# Designing a minibinder against a putative Gorganvirus tail assembly chaperone

The target is a putative tail assembly chaperone from Gorganvirus, possibly just one domain of it. The binder is a helical protein of 68 residues.

Target sequence: MNISKLSNALGALVKDDTKWLTISDSFKLCVGRLSVESQVYNSRMSDWVSKNKQVDQEFFNNIYAYVINEDTVSFISEVLIIDWDLIDDDGKKVKFTSKGIKEILEHPSLGVPICTRVLQFAMLGENFNAKWEDKIVKNS

Starting binder: SLVEEVYEVYVELVREAGSDIESQVRKLMEKDISDELQLAVIGLLVYFMNNPEEHREMIEEVKKLLEQ

Co-folded model of the target and the binder:
Amino acid sequence: MNISKLSNALGALVKDDTKWLTISDSFKLCVGRLSVESQVYNSRMSDWVSKNKQVDQEFFNNIYAYVINEDTVSFISEVLIIDWDLIDDDGKKVKFTSKGIKEILEHPSLGVPICTRVLQFAMLGENFNAKWEDKIVKNS
Amino acid sequence: SLVEEVYEVYVELVREAGSDIESQVRKLMEKDISDELQLAVIGLLVYFMNNPEEHREMIEEVKKLLEQ
Repeated sequence: MNISKLSNALGALVKDDTKWLTISDSFKLCVGRLSVESQVYNSRMSDWVSKNKQVDQEFFNNIYAYVINEDTVSFISEVLIIDWDLIDDDGKKVKFTSKGIKEILEHPSLGVPICTRVLQFAMLGENFNAKWEDKIVKNS
Repeated sequence: SLVEEVYEVYVELVREAGSDIESQVRKLMEKDISDELQLAVIGLLVYFMNNPEEHREMIEEVKKLLEQ
């Protein structure tokens, strides 16, 4: 087993809580792993549930029946999306805001594709495999 | 209807990937369907992740259907 294969195997055992998802050259999202084993997910989900107790019950019923609604946008923006790297047409960075990401997810043509990509990405544990080489360097 | 389309896709996912939700997500990503249908099916999978008893019941029902 070479070093690269060992590093990959070890990364599968130790998962990161967040990873960057590239939407385009100028737009990237920091996405949280959708898992009860993730501290980031547990903390954000707990906060979200406490604010939205009725919505928690309605969310799961509604996401099945709807493509985009307020509950889906709220869950993805407040639980799964941590940050963004967004560059405007002038080449300048745009500050991440809760309002800004919700406007993108509510967009009639952009919202559905982005929500779908974020959910698919967050649900697959292999997208969050740690890079063993980075952990070795930081600990040295 | 969208509900009927979601059900048909989900039945296919169970046939192809069994009951494991991550395996079902991987298969779903391979399907040539609209983004709206993708999102709706993913929503159902998130629902089952958070409602394991209902997930078990659905799997039993779909498996009976597939045995006919």

The site is largely helical and hydrophobic. It includes the target's Phe60, Tyr64 and Val67, along with a stretch from Val112 to Glu126, and the binder meets it mainly with helices 2 and 3. All structures and outcomes here are computed, so any effect on binding is a prediction, not a measurement. Each variant is compared with the baseline, the best design up to that point.

## 1. Leu39 and Met49

This variant has glutamine in place of Leu39 and leucine in place of Met49, both in helix 3. Leu39 packs against the target's Val67, Ile68, Val112 and Cys115, while Met49 rests on its Met123.

The pair ranks far worse, with no reliable binding pose. A polar amide among those hydrophobic side chains is a plausible cause, but the substitutions are not tested separately.

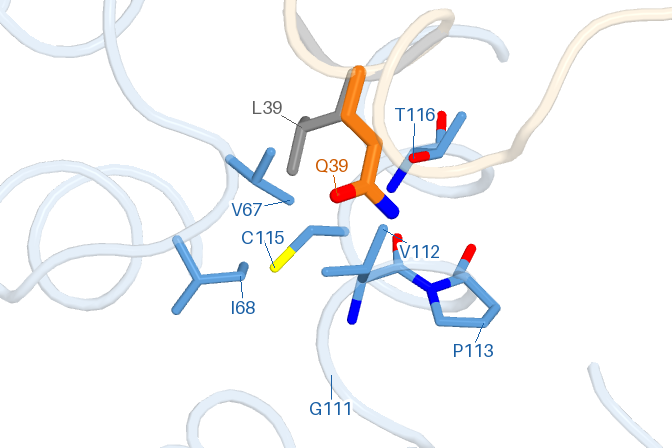
Glutamine in place of Leu39, laid onto the baseline pose near the target's Val67, Ile68, Val112 and Cys115, with the old side chain gray, the new one orange and target residues blue. Each close-up shows one of several predicted models, with close polar atoms joined by dashes; the text counts only contacts that most of the models share.

## 2. Glu22

Helix 2 gets isoleucine in place of Glu22, which lies against the target's Leu124 and close to the like charge of its Glu126.

The variant ranks far worse and cannot be placed confidently on the target. Any relief of repulsion is apparently outweighed, perhaps because this position needs glutamate's reach and polar tip.

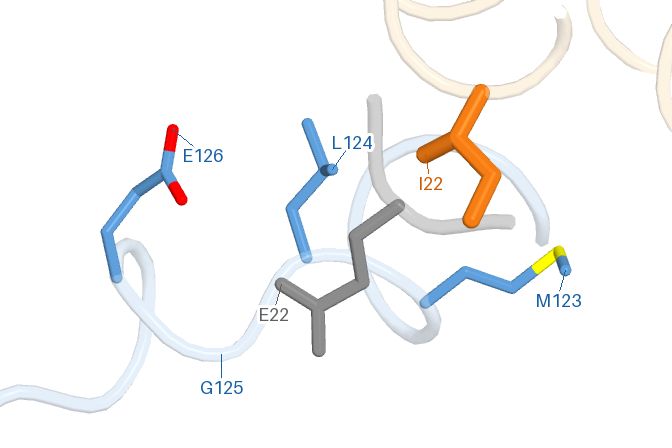
Isoleucine in place of Glu22, laid onto the baseline pose beside the target's Leu124, Gly125 and Glu126.

## 3. Arg26 and Glu53

Here the binder has lysine in place of Arg26 and lysine in place of Glu53. Arg26 touches the target's Leu124 and forms a salt bridge with its Glu126. Glu53, in helix 4, has no lasting target contact.

The ranking hardly moves. Lys26 keeps both interactions, as suits another long, positive side chain, and Lys53 stays out of the interface.

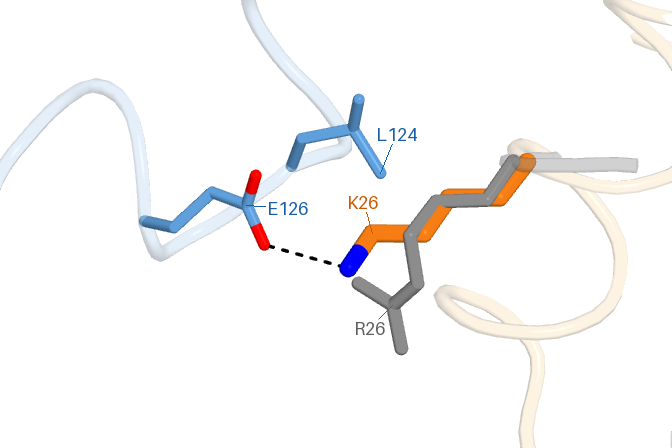
Lysine in place of Arg26, with the target's Leu124 and Glu126.

## 4. Glu36

The substitution is proline in place of Glu36, which sits early in helix 3 against the target's Val67.

It ranks far worse, and no dependable pose emerges. Proline's rigid ring may disturb the start of the helix or fit poorly against the target.

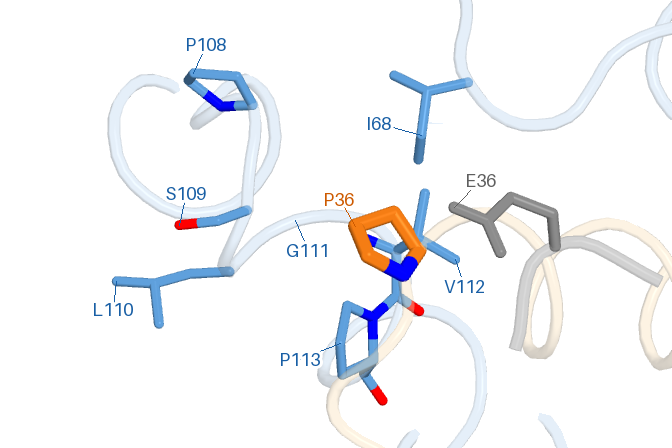
Proline in place of Glu36, laid onto the baseline pose near the target's Ile68, Val112 and Pro113.

## 5. Ala40

Next comes phenylalanine in place of Ala40, a helix 3 residue that grazes the target's Ile63, Tyr64 and Tyr66.

This one ranks worse, with an uncertain pose. There is probably too little room here for an aromatic ring.

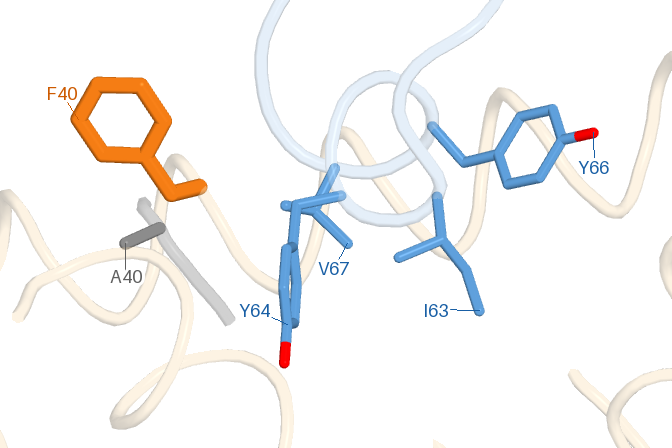
Phenylalanine in place of Ala40, with the target's Ile63, Tyr64, Tyr66 and Val67.

## 6. Leu45

Helix 3 takes threonine in place of Leu45, which only brushes the target's Met123.

The result ranks worse and lacks a trustworthy pose. So slight a contact hardly explains that. Threonine, more polar and less suited to helices, may weaken the binder's own fold.

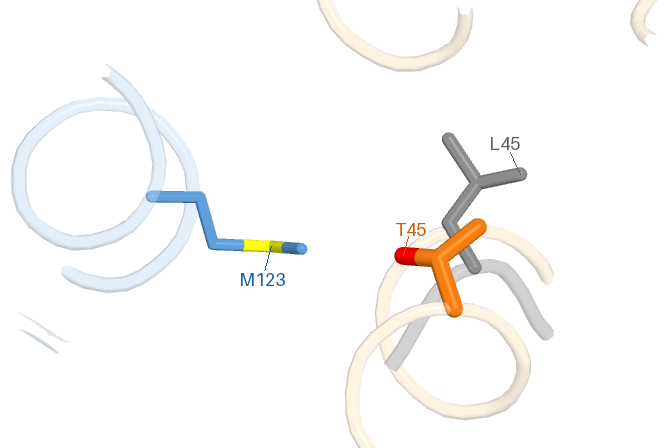
Threonine in place of Leu45, beside the target's Met123.

## 7. Glu22 and Arg26

This variant combines glycine in place of Glu22 with threonine in place of Arg26. Both original residues lie against the target's Leu124, and Arg26 pairs with its Glu126.

Together they rank far worse, leaving the pose unresolved. Shorter side chains would likely uncover Leu124 and give up the salt bridge, and glycine can loosen a helix. The blame cannot be divided between them.

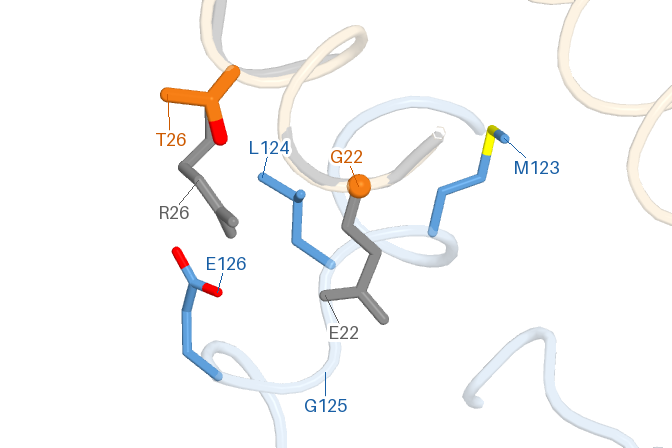
Glycine in place of Glu22 and threonine in place of Arg26, laid onto the baseline pose near the target's Leu124 and Glu126.

## 8. Ile42

The middle of helix 3 gets valine in place of Ile42, which packs against the target's Leu119 and Gln120.

The variant ranks better and becomes the baseline. Val42 keeps those partners, while the binder's Val25 now reaches the target's Gln120 and its Leu39 reaches the target's Thr116. Trimming one methyl group seems to let the helices settle closer.

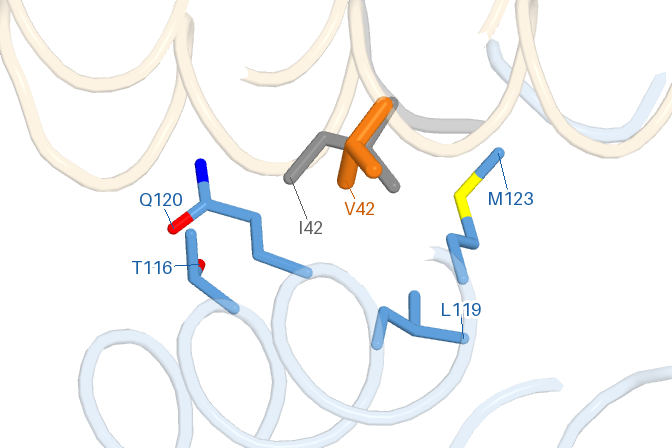
Valine in place of Ile42, with the target's Thr116, Leu119, Gln120 and Met123.

## 9. Gly43

One position along, there is leucine in place of Gly43, which has no consistent contact with the target.

This ranks better, so Leu43 joins Val42 in the baseline. It nestles against the target's Ile63, Thr72 and Leu119, although the binder's Asp35 loses its packing against the target's Pro113. Leucine probably fills an empty, mostly hydrophobic hollow, and it may also steady the helix.

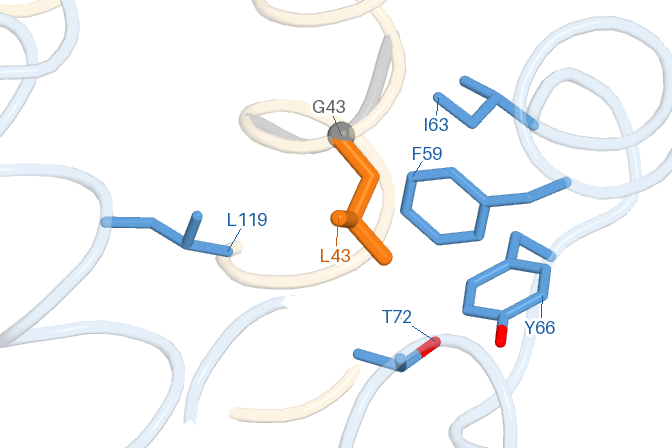
Leucine in place of Gly43, with the target's Ile63, Thr72 and Leu119.

## 10. Leu44 and Asn50

Helix 3 now has phenylalanine in place of Leu44 and leucine in place of Asn50. Leu44 rests on the target's Tyr64, and Asn50 on its Phe60.

The pair ranks better, and both are carried forward. Yet Phe44 only skims the target's Ile63 and Tyr64, Leu50 only skims its Leu34 and Tyr41, and the binder's Tyr47 stops packing against Ile63. These contacts do not explain the gain, and neither substitution can be credited alone.

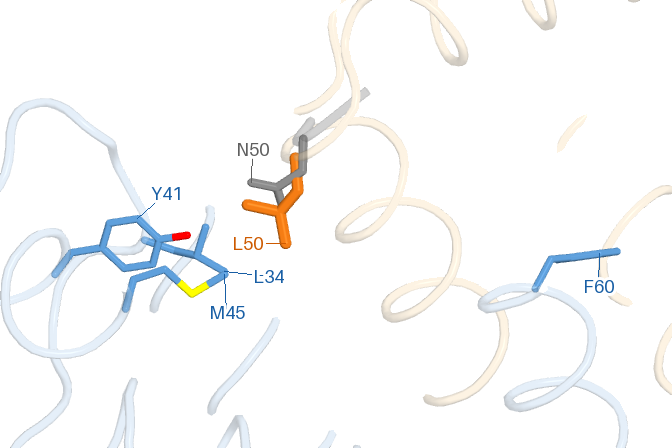
Leucine in place of Asn50, with the target's Leu34, Tyr41, Met45 and Phe60.

## 11. Val41

The change is alanine in place of Val41, a helix 3 residue with no regular target contact.

It ranks about the same and is not kept. Ala41 also stays clear of the target, so the lost bulk seems to matter little.

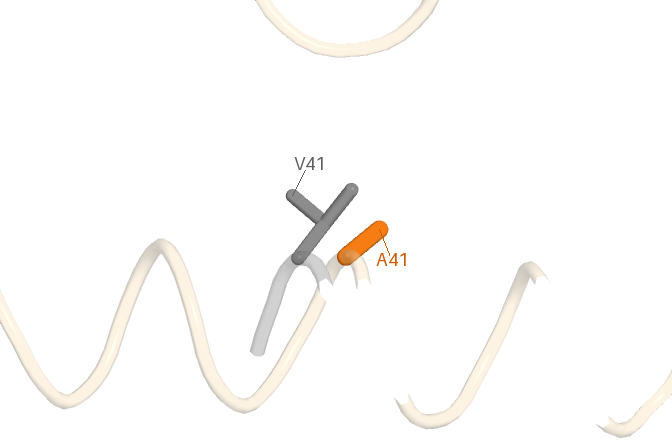
Alanine in place of Val41, with no target residue near enough to draw.

## 12. Asp35

This variant puts proline in place of Asp35, at the start of helix 3, in faint contact with the target's Val112, Pro113 and Thr116.

The ranking is essentially unchanged. Pro35 still grazes Val112 and Thr116. Proline often fits at the very beginning of a helix, which may be why it is tolerated here but not at position 36.

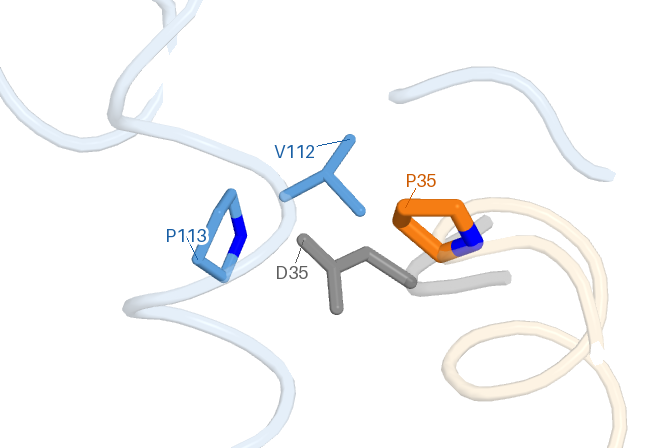
Proline in place of Asp35, beside the target's Val112 and Pro113.

## 13. Ala40 and Val62

The substitutions are asparagine in place of Ala40 and alanine in place of Val62. Ala40 now just brushes the target's Val67, while Val62, in helix 4, makes no sustained contact.

The variant ranks level with the baseline. Asn40 lightly touches the target's Val67 and Ile68, and Ala62 remains outside the interface. Position 40 may accept a modest side chain more readily than a ring, though phenylalanine was tried on an earlier baseline.

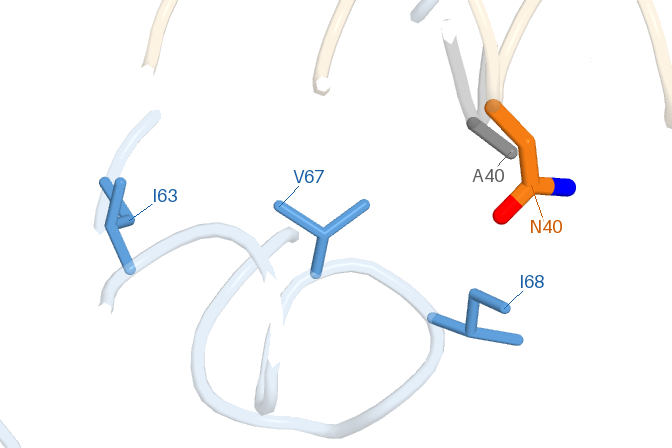
Asparagine in place of Ala40, with the target's Ile63, Val67 and Ile68.

## 14. Val3

Helix 1 gets lysine in place of Val3, which packs against the target's Tyr64.

No real change in rank follows. Lys3 holds no steady contact, suggesting that this peripheral interaction contributes little.

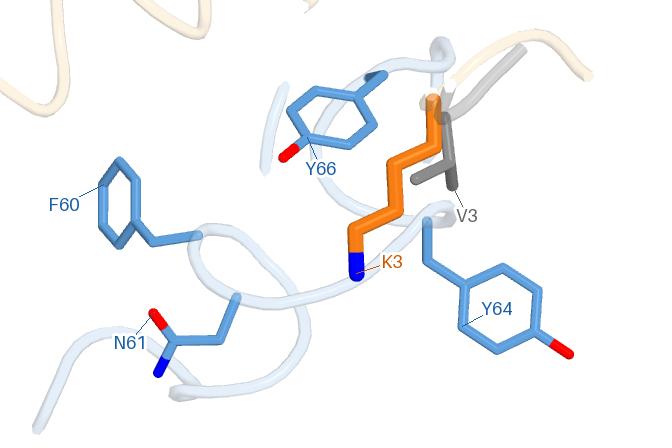
Lysine in place of Val3, near the target's Phe60, Asn61, Tyr64 and Tyr66.

## 15. Tyr47

Late in helix 3 there is histidine in place of Tyr47, which by now only grazes the target's Gln57.

This ranks about even with the baseline. His47 hydrogen bonds to the backbone of the target's Phe60 and packs against its Ile63. The cost of taking polar groups out of water may offset the new contacts.

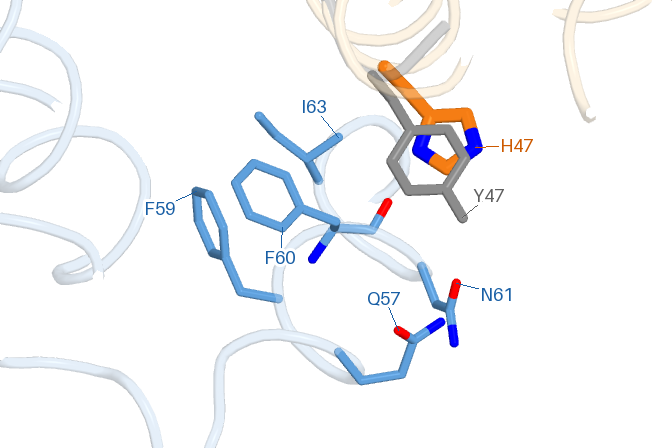
Histidine in place of Tyr47, with the target's Gln57, Phe60 and Ile63.

## 16. Arg26

Here lysine in place of Arg26 is tried alone. The arginine still touches the target's Leu124 and pairs with its Glu126.

The variant ranks much the same, so arginine stays. Lysine again preserves both interactions, suggesting that either positive side chain serves.

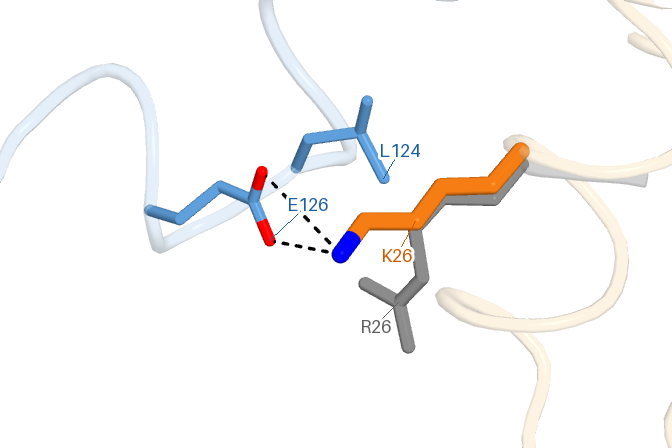
Lysine in place of Arg26, beside the target's Leu124 and Glu126.

## What this target wants from a binder

The best design is variant 10, which carries Val42, Leu43, Phe44 and Leu50. It ranks far better than the starting binder, and its interface is predicted with confidence.

Final binder: SLVEEVYEVYVELVREAGSDIESQVRKLMEKDISDELQLAVVLFLVYFMLNPEEHREMIEEVKKLLEQ

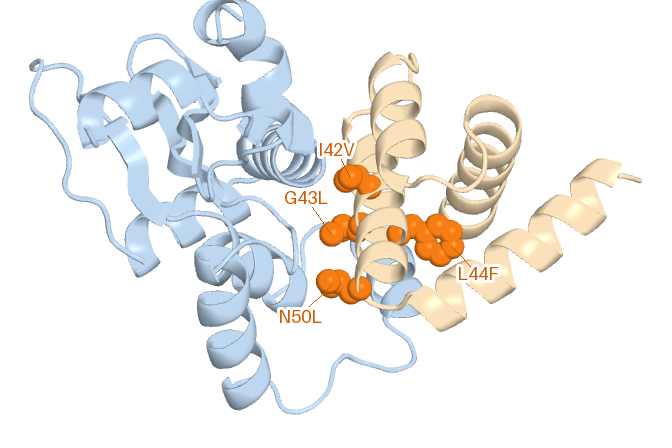
The final complex, with the target pale blue, the binder pale orange and side chains that differ from the start as orange spheres.

The predictions favor a closely fitted hydrophobic face on helix 3. That means leucine at 39 against the target's Val67, Val112, Cys115 and Thr116, compact valine at 42 against its Leu119 and Gln120, and leucine at 43 against its Ile63, Thr72 and Leu119. The binder's Val46 and Met49 cover the target's Met123, while Gln38 hydrogen bonds to the target's Gln120. Phe44 and Leu50 are supported only as a pair.

On helix 2, Val25 and Met29 add packing around the target's Gln120. The models favor keeping Glu22, which lies against the target's Leu124 and, in the final design, hydrogen bonds to the backbone of its Gly125. Either arginine or lysine at 26 pairs with the target's Glu126.

The predictions argue against isoleucine at 22, proline at 36, phenylalanine at 40 and threonine at 45. They also disfavor Gln39 with Leu49, and Gly22 with Thr26, each tested only in combination. Binder positions 3, 35, 41, 47, 53 and 62 appear tolerant of the substitutions tried.